Fitting a helical minibinder to an HxlR-type protein

The target, an HTH hxlR-type domain-containing protein from Alphaproteobacteria, posed a mixed chemical problem. Its largely helical site combined leucine, isoleucine, valine and tryptophan side chains with flat stretches of glycine and alanine and scattered charges. A binder had to cover the greasy surface without burying polar groups that lacked partners.

Target sequence: MGGRYKLHILCVLHRGPLRFGEIGRSLVKGCLGKPITPRILSRELKDMTELGLLHRKEYPVVPKRVEYSLAPRGKALLPILTEIVRWGATGAHEDILEVPQNRH

Starting binder, 76 residues in two helices: PDEKIRFIKLIEELLEDVLQLSIDIIKEEIRKTAGDSGELKKEQVEQAEAHIRKIFEEQKPIIVRLLLRRLMEEDQ

The predicted pose of the binder on its target:
């Protein structure tokens, strides 16, 4: 299924602006072991920019330089999503992989 | 209304990403703990994956509403 890259894109942009190619390379490390195609990455970045999660900045220089960064909406969502990831992993770990604890 | 629908779709995509990442984390923990037991590891992974999906499905309506409100407020 396509469209499973938005969280990872938020993550790689957490530290600052990146160009298209830099985002693509960073995603290979964090993605499902599959490289994202440039066409899919372009579509995801466009969608996220239109939804107000990212800023796209085009610099008036030669050769043309385009950078993406987290907009305020994207910056606000990322820590929330990260905590939900931790909650899901911790809950499954405690309920399935460990003896239940008495804390209810 | 059109903006709300787009945000709901975005949230659903993000939650799928969150779900998969949570699953990936548990798969890694199982691999570290199980060692070389391939058959046992597969059963544990399937069980953990099913459990995480159940938890997310049960909480999804609440999570969607909270994230939607957050997205709408940040637009200000």
């Amino acid at each position: 299924m396509g469209g499973r890259y938005k969280l990872h894109i938020l993550c790689v942009l957490h530290r600052g602006p990146l160009r298209f190619g830099e985002i693509g390379r960073s995603l290979v490390k964090g993605c499902l072991g599959k490289p994202i195609t440039p066409r899919i990455l372009s579509r995801e970045l466009k969608d996220m920019t239109e939804l107000g999660l990212l800023h796209r900045k085009e610099y008036p220089v030669v050769p043309k330089r385009v950078e993406y960064s987290l907009a305020p909406r994207g910056k606000a969502l990322l820590p929330i999503l990260t905590e939900i990831v931790r909650w899901g992993a911790t809950g499954a770990h405690e309920d399935i992989l460990e003896v239940p604890q008495n804390r209810h | 209304p059109d903006e709300k629908i787009r945000f709901i779709k975005l949230i659903e995509e993000l939650l799928e990403d969150v779900l998969q990442l949570s699953i990936d984390i548990i798969k890694e923990e199982i691999r570290k703990t199980a060692g070389d037991s391939g058959e046992l590891k597969k059963e544990q992974v399937e069980q953990a994956e099913a459990h995480i999906r159940k938890i997310f499905e049960e909480q999804k309506p609440i999570i969607v509403r909270l994230l939607l409100r957050r997205l709408m407020e940040e637009d200000q």

Nothing here was measured, and all structures and outcomes came from computer prediction. Each round mutated the best design so far, called the template, and was compared with it.

Round 1 combined S22->Y + I63->M + R70->F. In the binder, S22 hydrogen-bonded to the backbone of target V85 and lay against target G88, I63 grazed target I84 and W87, and R70 rested on target I80. As a result of these mutations, much predicted affinity was lost. No reliable complex emerged. Tyrosine may have been too bulky at 22, but no single mutation could be blamed.

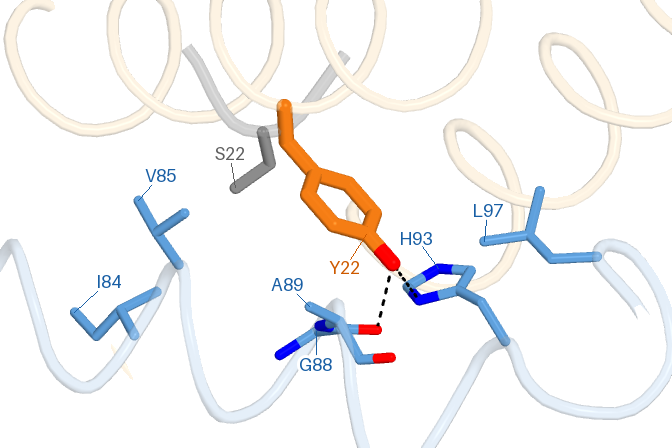
S22->Y near target V85, G88 and A89, with the old side chain gray, the new one orange and target residues blue. These views use one predicted model apiece and draw its polar contacts as dashes; some don't hold up in repeat predictions, and the text doesn't count them.

Round 2 made R6->K in the first helix, where arginine leaned on target L51. Applied to the template, it was binding-neutral in the model. Lysine only brushed that leucine, suggesting that the contact mattered little.

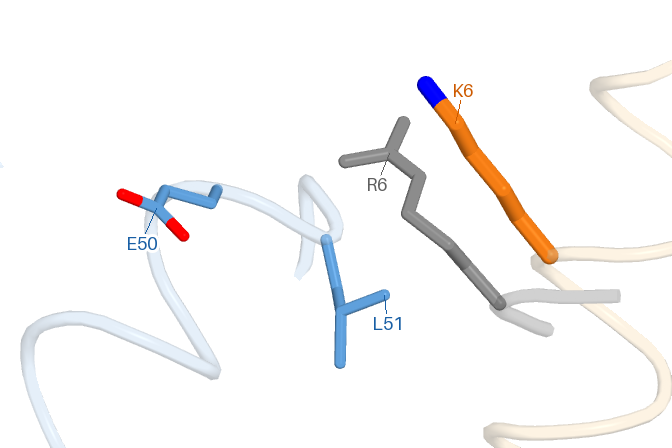
R6->K beside target E50 and L51.

Round 3 evaluated S22->T, at the serine facing target V85 and G88. The resulting binder was predicted to be about as tight as the template. Threonine lost the hydrogen bond but touched target G88 and A89, so added packing may have compensated.

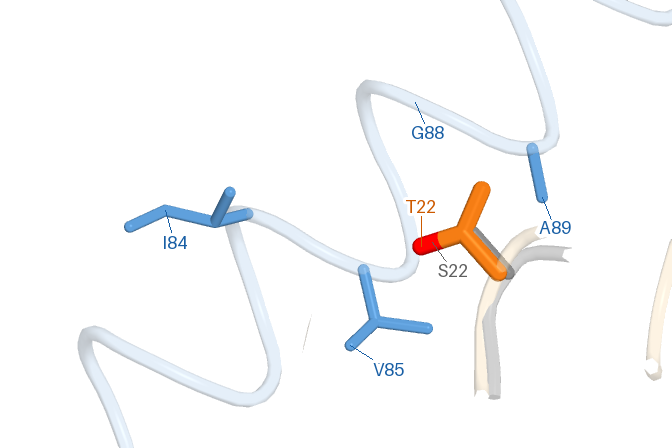
S22->T with target V85, G88 and A89.

Round 4 made E13->M, replacing a first-helix glutamate that formed a salt bridge with target K6. Computed affinity fell sharply as a result, and the binder could not be placed with confidence. Methionine cannot pair with a positive charge, which probably explained the loss.

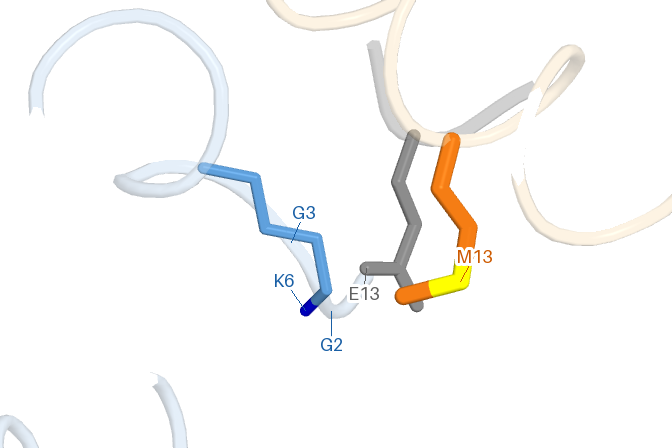
E13->M near target G3 and K6.

Round 5 introduced Q44->K in the second helix, where glutamine had no lasting target contact. The mutation was predicted to favor binding and was carried forward. Lysine reached target L97, and elsewhere binder E3 formed a salt bridge with target R73. That bridge had also appeared in round 3 without benefit, so packing by lysine's long hydrocarbon stem seemed the likelier cause.

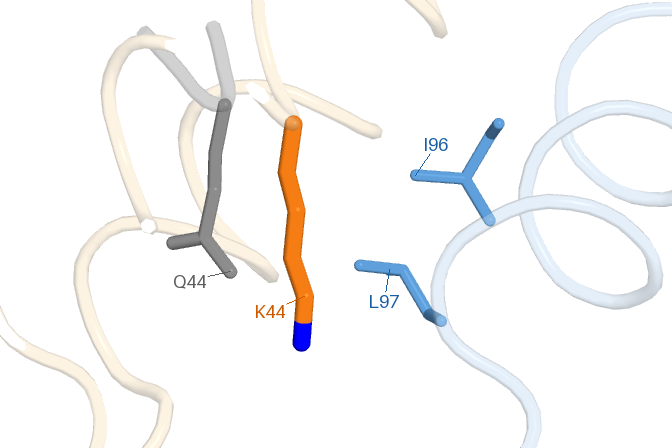
Q44->K beside target I96 and L97.

Round 6 evaluated I11->L, at a first-helix position with no consistent target partner. The modelled binder was looser than the template. Leucine reached target L77, but the E3 salt bridge disappeared, and binder I26 and H51 left target A92. The new contact may have come at the price of shifting the whole binder.

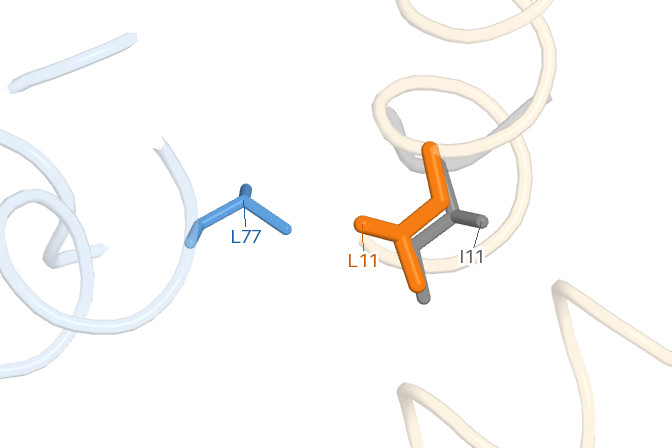
I11->L next to target L77.

Round 7 combined R6->L + F7->W + I55->T. The old R6 and F7 touched target L51, F7 also met target R73, and I55 lay on target W87. Predicted affinity was neither gained nor lost to any clear extent. The new leucine and threonine kept their partners, while tryptophan retained only target R73. These positions appeared tolerant, although opposing effects could have cancelled.

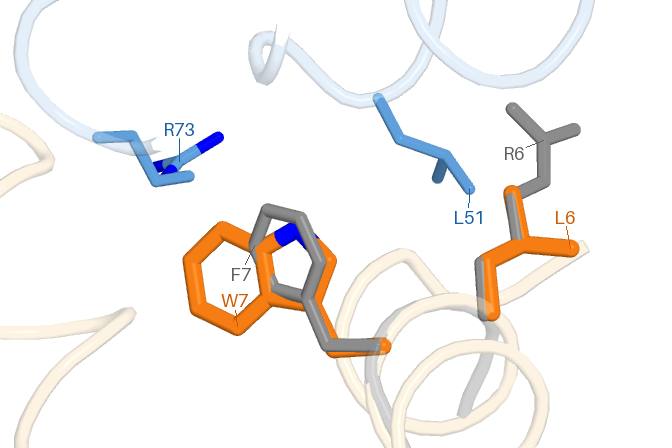
F7->W and R6->L with target L51 and R73.

Round 8 made H51->F in the second helix, where histidine touched target A92 and hydrogen-bonded to target D95. Applied to the template, it was computed to be binding-neutral. Phenylalanine lay across target G91, A92 and D95, and its broader coverage perhaps offset the missing hydrogen bond.

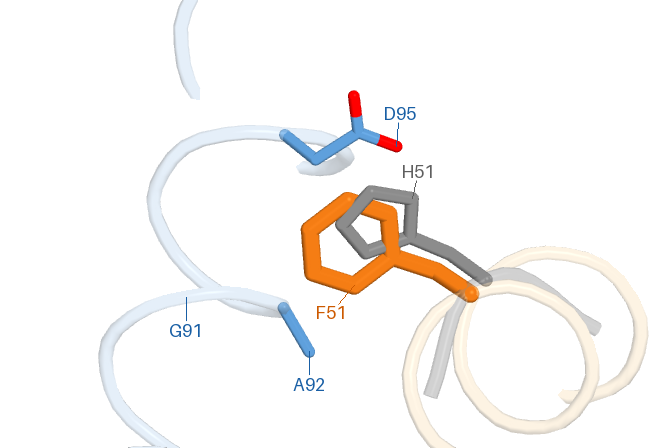
H51->F over target G91, A92 and D95.

Round 9 evaluated L15->K + Q59->M + E74->K. Binder L15 skimmed target I84, Q59 contacted target W87, and E74 formed a salt bridge with target R73. The result was predicted to be a far looser binder, with no dependable placement. Lysines facing a hydrophobic residue and an arginine were both plausible liabilities, but their effects could not be separated.

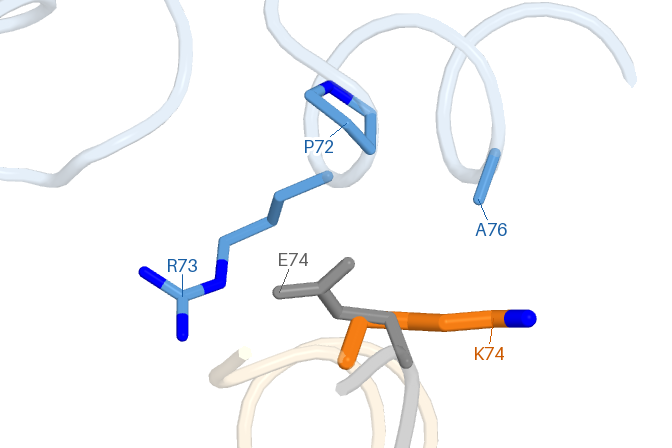
E74->K near target P72, R73 and A76.

Round 10 made L71->Q, late in the second helix. The leucine lay against target R73 and L77, with a backbone hydrogen bond to the arginine. Modelled affinity dropped steeply, and no credible complex remained. A polar amide was probably a poor match for the target's leucine and the stem of its arginine.

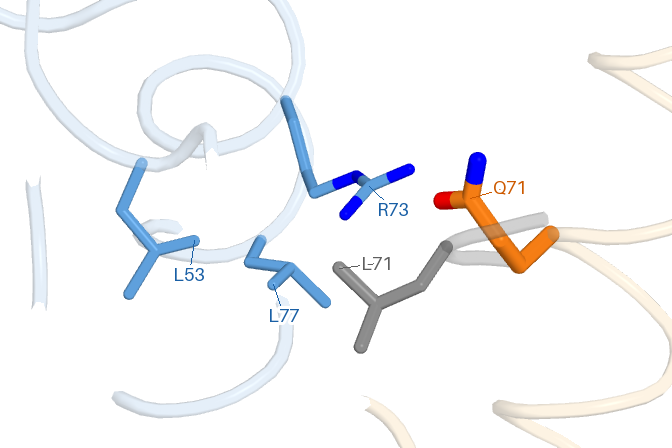
L71->Q among target L53, R73 and L77.

Round 11 made S22->A, removing the hydroxyl that bonded to the backbone of target V85. This strongly disfavored predicted binding. Alanine touched only target G88, and the E3 salt bridge was lost. Threonine had been tolerated without the hydrogen bond, so the trouble was perhaps that alanine offered neither a hydroxyl nor extra packing.

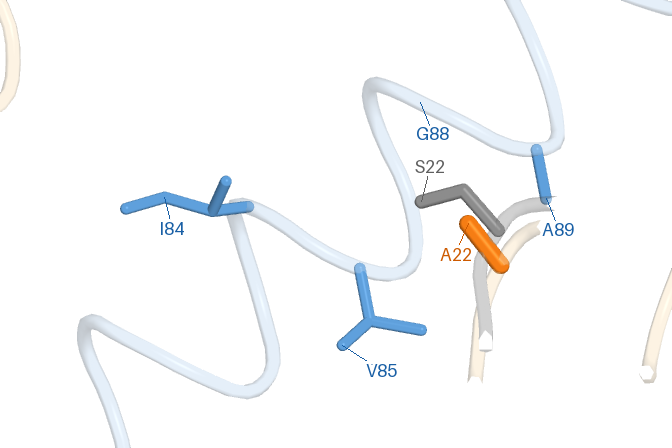
S22->A facing target V85 and G88.

Round 12 evaluated D17->Y. This first-helix aspartate touched target R4 and L7 and hydrogen-bonded to the latter's backbone. The variant was expected to bind about as tightly as the template. Tyrosine spread over target G3, R4, L7 and H8, hydrogen-bonding to H8 instead. Binder H51 meanwhile lost its bond to target D95, so gains and losses may have balanced.

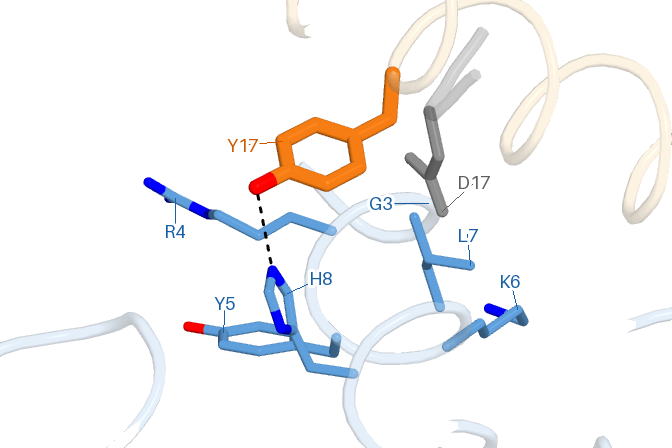
D17->Y with target G3, R4, L7 and H8.

Round 13 made L67->A, shortening a second-helix leucine that rested on target I80. Much of the computed affinity was lost, and the binder's position became uncertain. Alanine likely left a hollow in the hydrophobic interface.

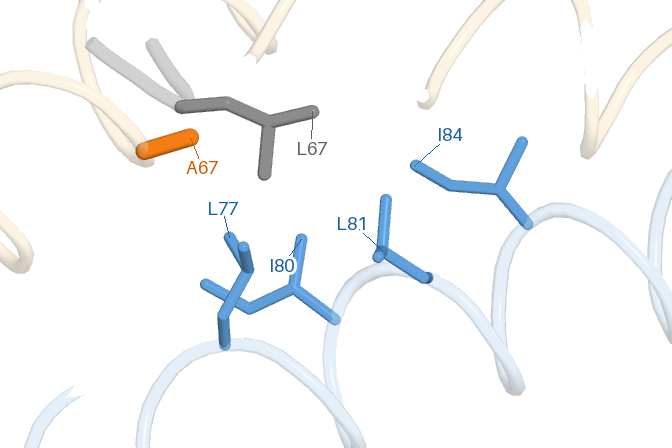
L67->A near target L77, I80 and L81.

Round 14 made E74->Q, neutralizing a glutamate paired with target R73. Applied to the template, it was binding-neutral by prediction. Glutamine touched target R73 and A76, with a backbone hydrogen bond to the arginine. This salt bridge seemed dispensable, perhaps because neighboring binder D75 could supply the negative charge.

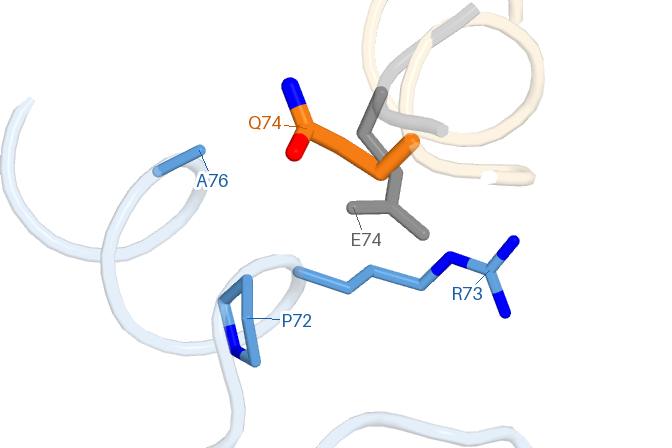
E74->Q beside target R73 and A76.

Round 15 evaluated K44->F, at the lysine that reached target L97. The resulting binder was predicted to be looser than the template. Phenylalanine held no stable target contact, which suggested that reach and flexibility counted for more here than hydrophobicity.

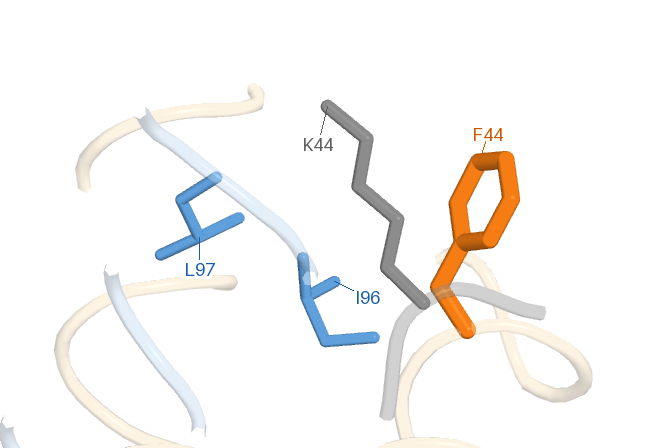
K44->F near target I96 and L97.

Round 16 combined F7->I + V18->A + K54->R. Binder F7 contacted target L51 and R73, V18 sat against target L81, I84 and V85, and K54 had no regular partner. Predicted affinity was gained, and all three mutations entered the template. I7 and A18 made only glancing contacts and R54 no lasting ones, while binder L15 settled onto target I84. Smaller side chains may have let the first helix seat better, but no mutation could be credited alone.

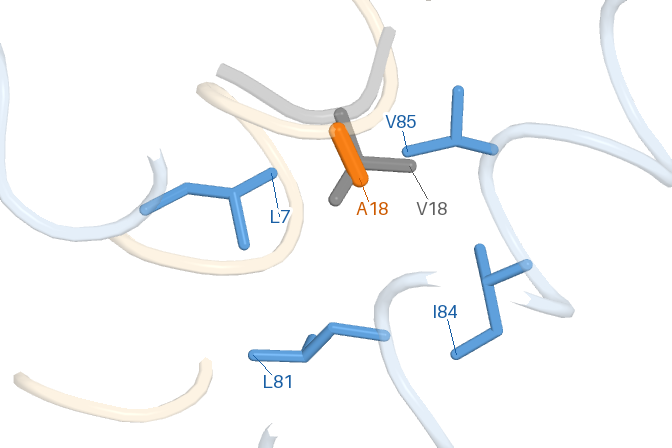
V18->A with target L7, L81, I84 and V85.

Round 17 made L67->K, again at the leucine on target I80. It heavily disfavored modelled binding and gave no trustworthy complex. Lysine had length but brought a charge to a greasy patch. Together with the alanine result, this implied a need for both bulk and nonpolar character.

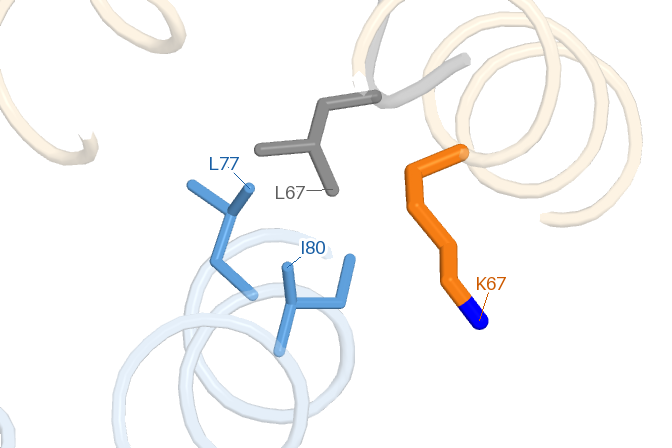
L67->K facing target L77 and I80.

Round 18 evaluated I30->P, where a first-helix isoleucine touched target L97. The computed binder was looser than the template. Proline lost that contact, binder L15 left target I84, and binder I26 and H51 left target A92. Proline lacks the backbone NH that helices rely on, so a distortion may have spread along the interface.

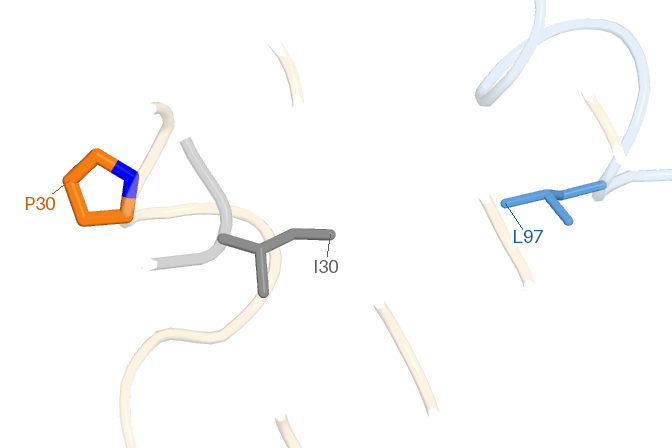
I30->P near target L97.

Round 19 made L71->V, at the leucine against target R73 and L77. As a result, predicted affinity was gained, and the mutation was kept. Valine preserved both contacts, while binder L67 gained target L77 and binder R70 gained target A76 and I80. Unlike glutamine, valine remained nonpolar, and its smaller size probably let the second helix draw closer.

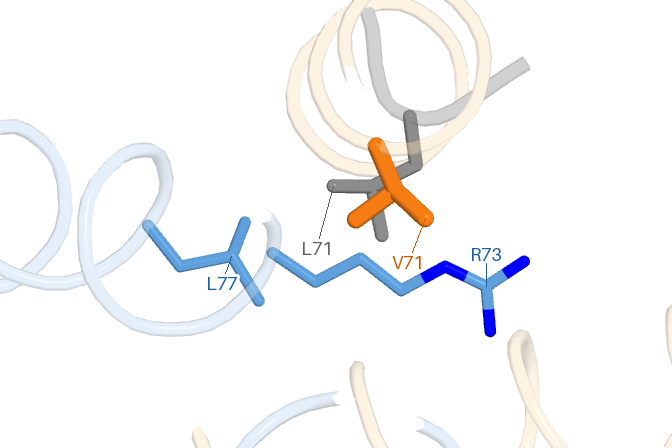
L71->V with target R73 and L77.

The best design overall carried F7->I + V18->A + Q44->K + K54->R + L71->V. It was predicted to bind far better than the starting design, with a confidently modelled interface.

Final binder: PDEKIRIIKLIEELLEDALQLSIDIIKEEIRKTAGDSGELKKEKVEQAEAHIRRIFEEQKPIIVRLLLRRVMEEDQ

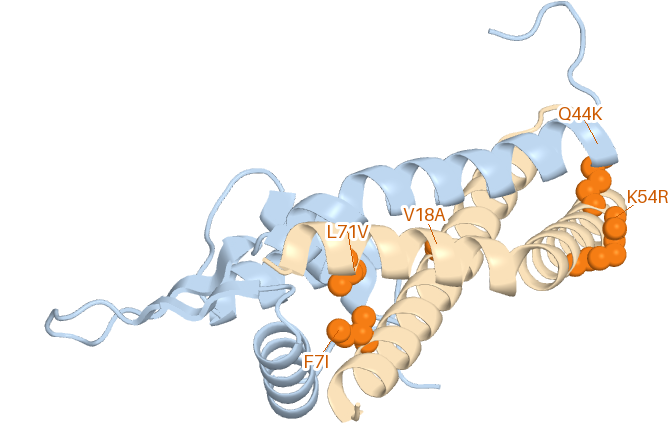
The final complex, with the target pale blue, the binder pale orange and side chains that differ from the start as orange spheres.

The predictions favored a close-fitting hydrophobic core with a few well-placed polar groups. Binder position 67 needed a sizable nonpolar residue such as leucine against target L77 and I80, and position 71 did best with compact, nonpolar valine. Glutamate was favored at 13, opposite target K6, and serine or threonine at 22, over target G88. Target L97 was best met by flexible lysine at 44 and isoleucine at 30. Binder L10, L14, L21, I26 and F56 supplied further hydrophobic packing but were never varied.

Smaller residues at binder positions 7 and 18 were favored only as part of a combined change, and positions 6, 17, 51, 55 and 74 tolerated some substitutions. The predictions argued against removing the charge at 13, alanine at 22 or 67, lysine at 67, glutamine at 71, proline at 30, phenylalanine at 44 and leucine at 11. Added contact at one position did not reliably improve predicted binding, and the seating of both helices appeared to matter more.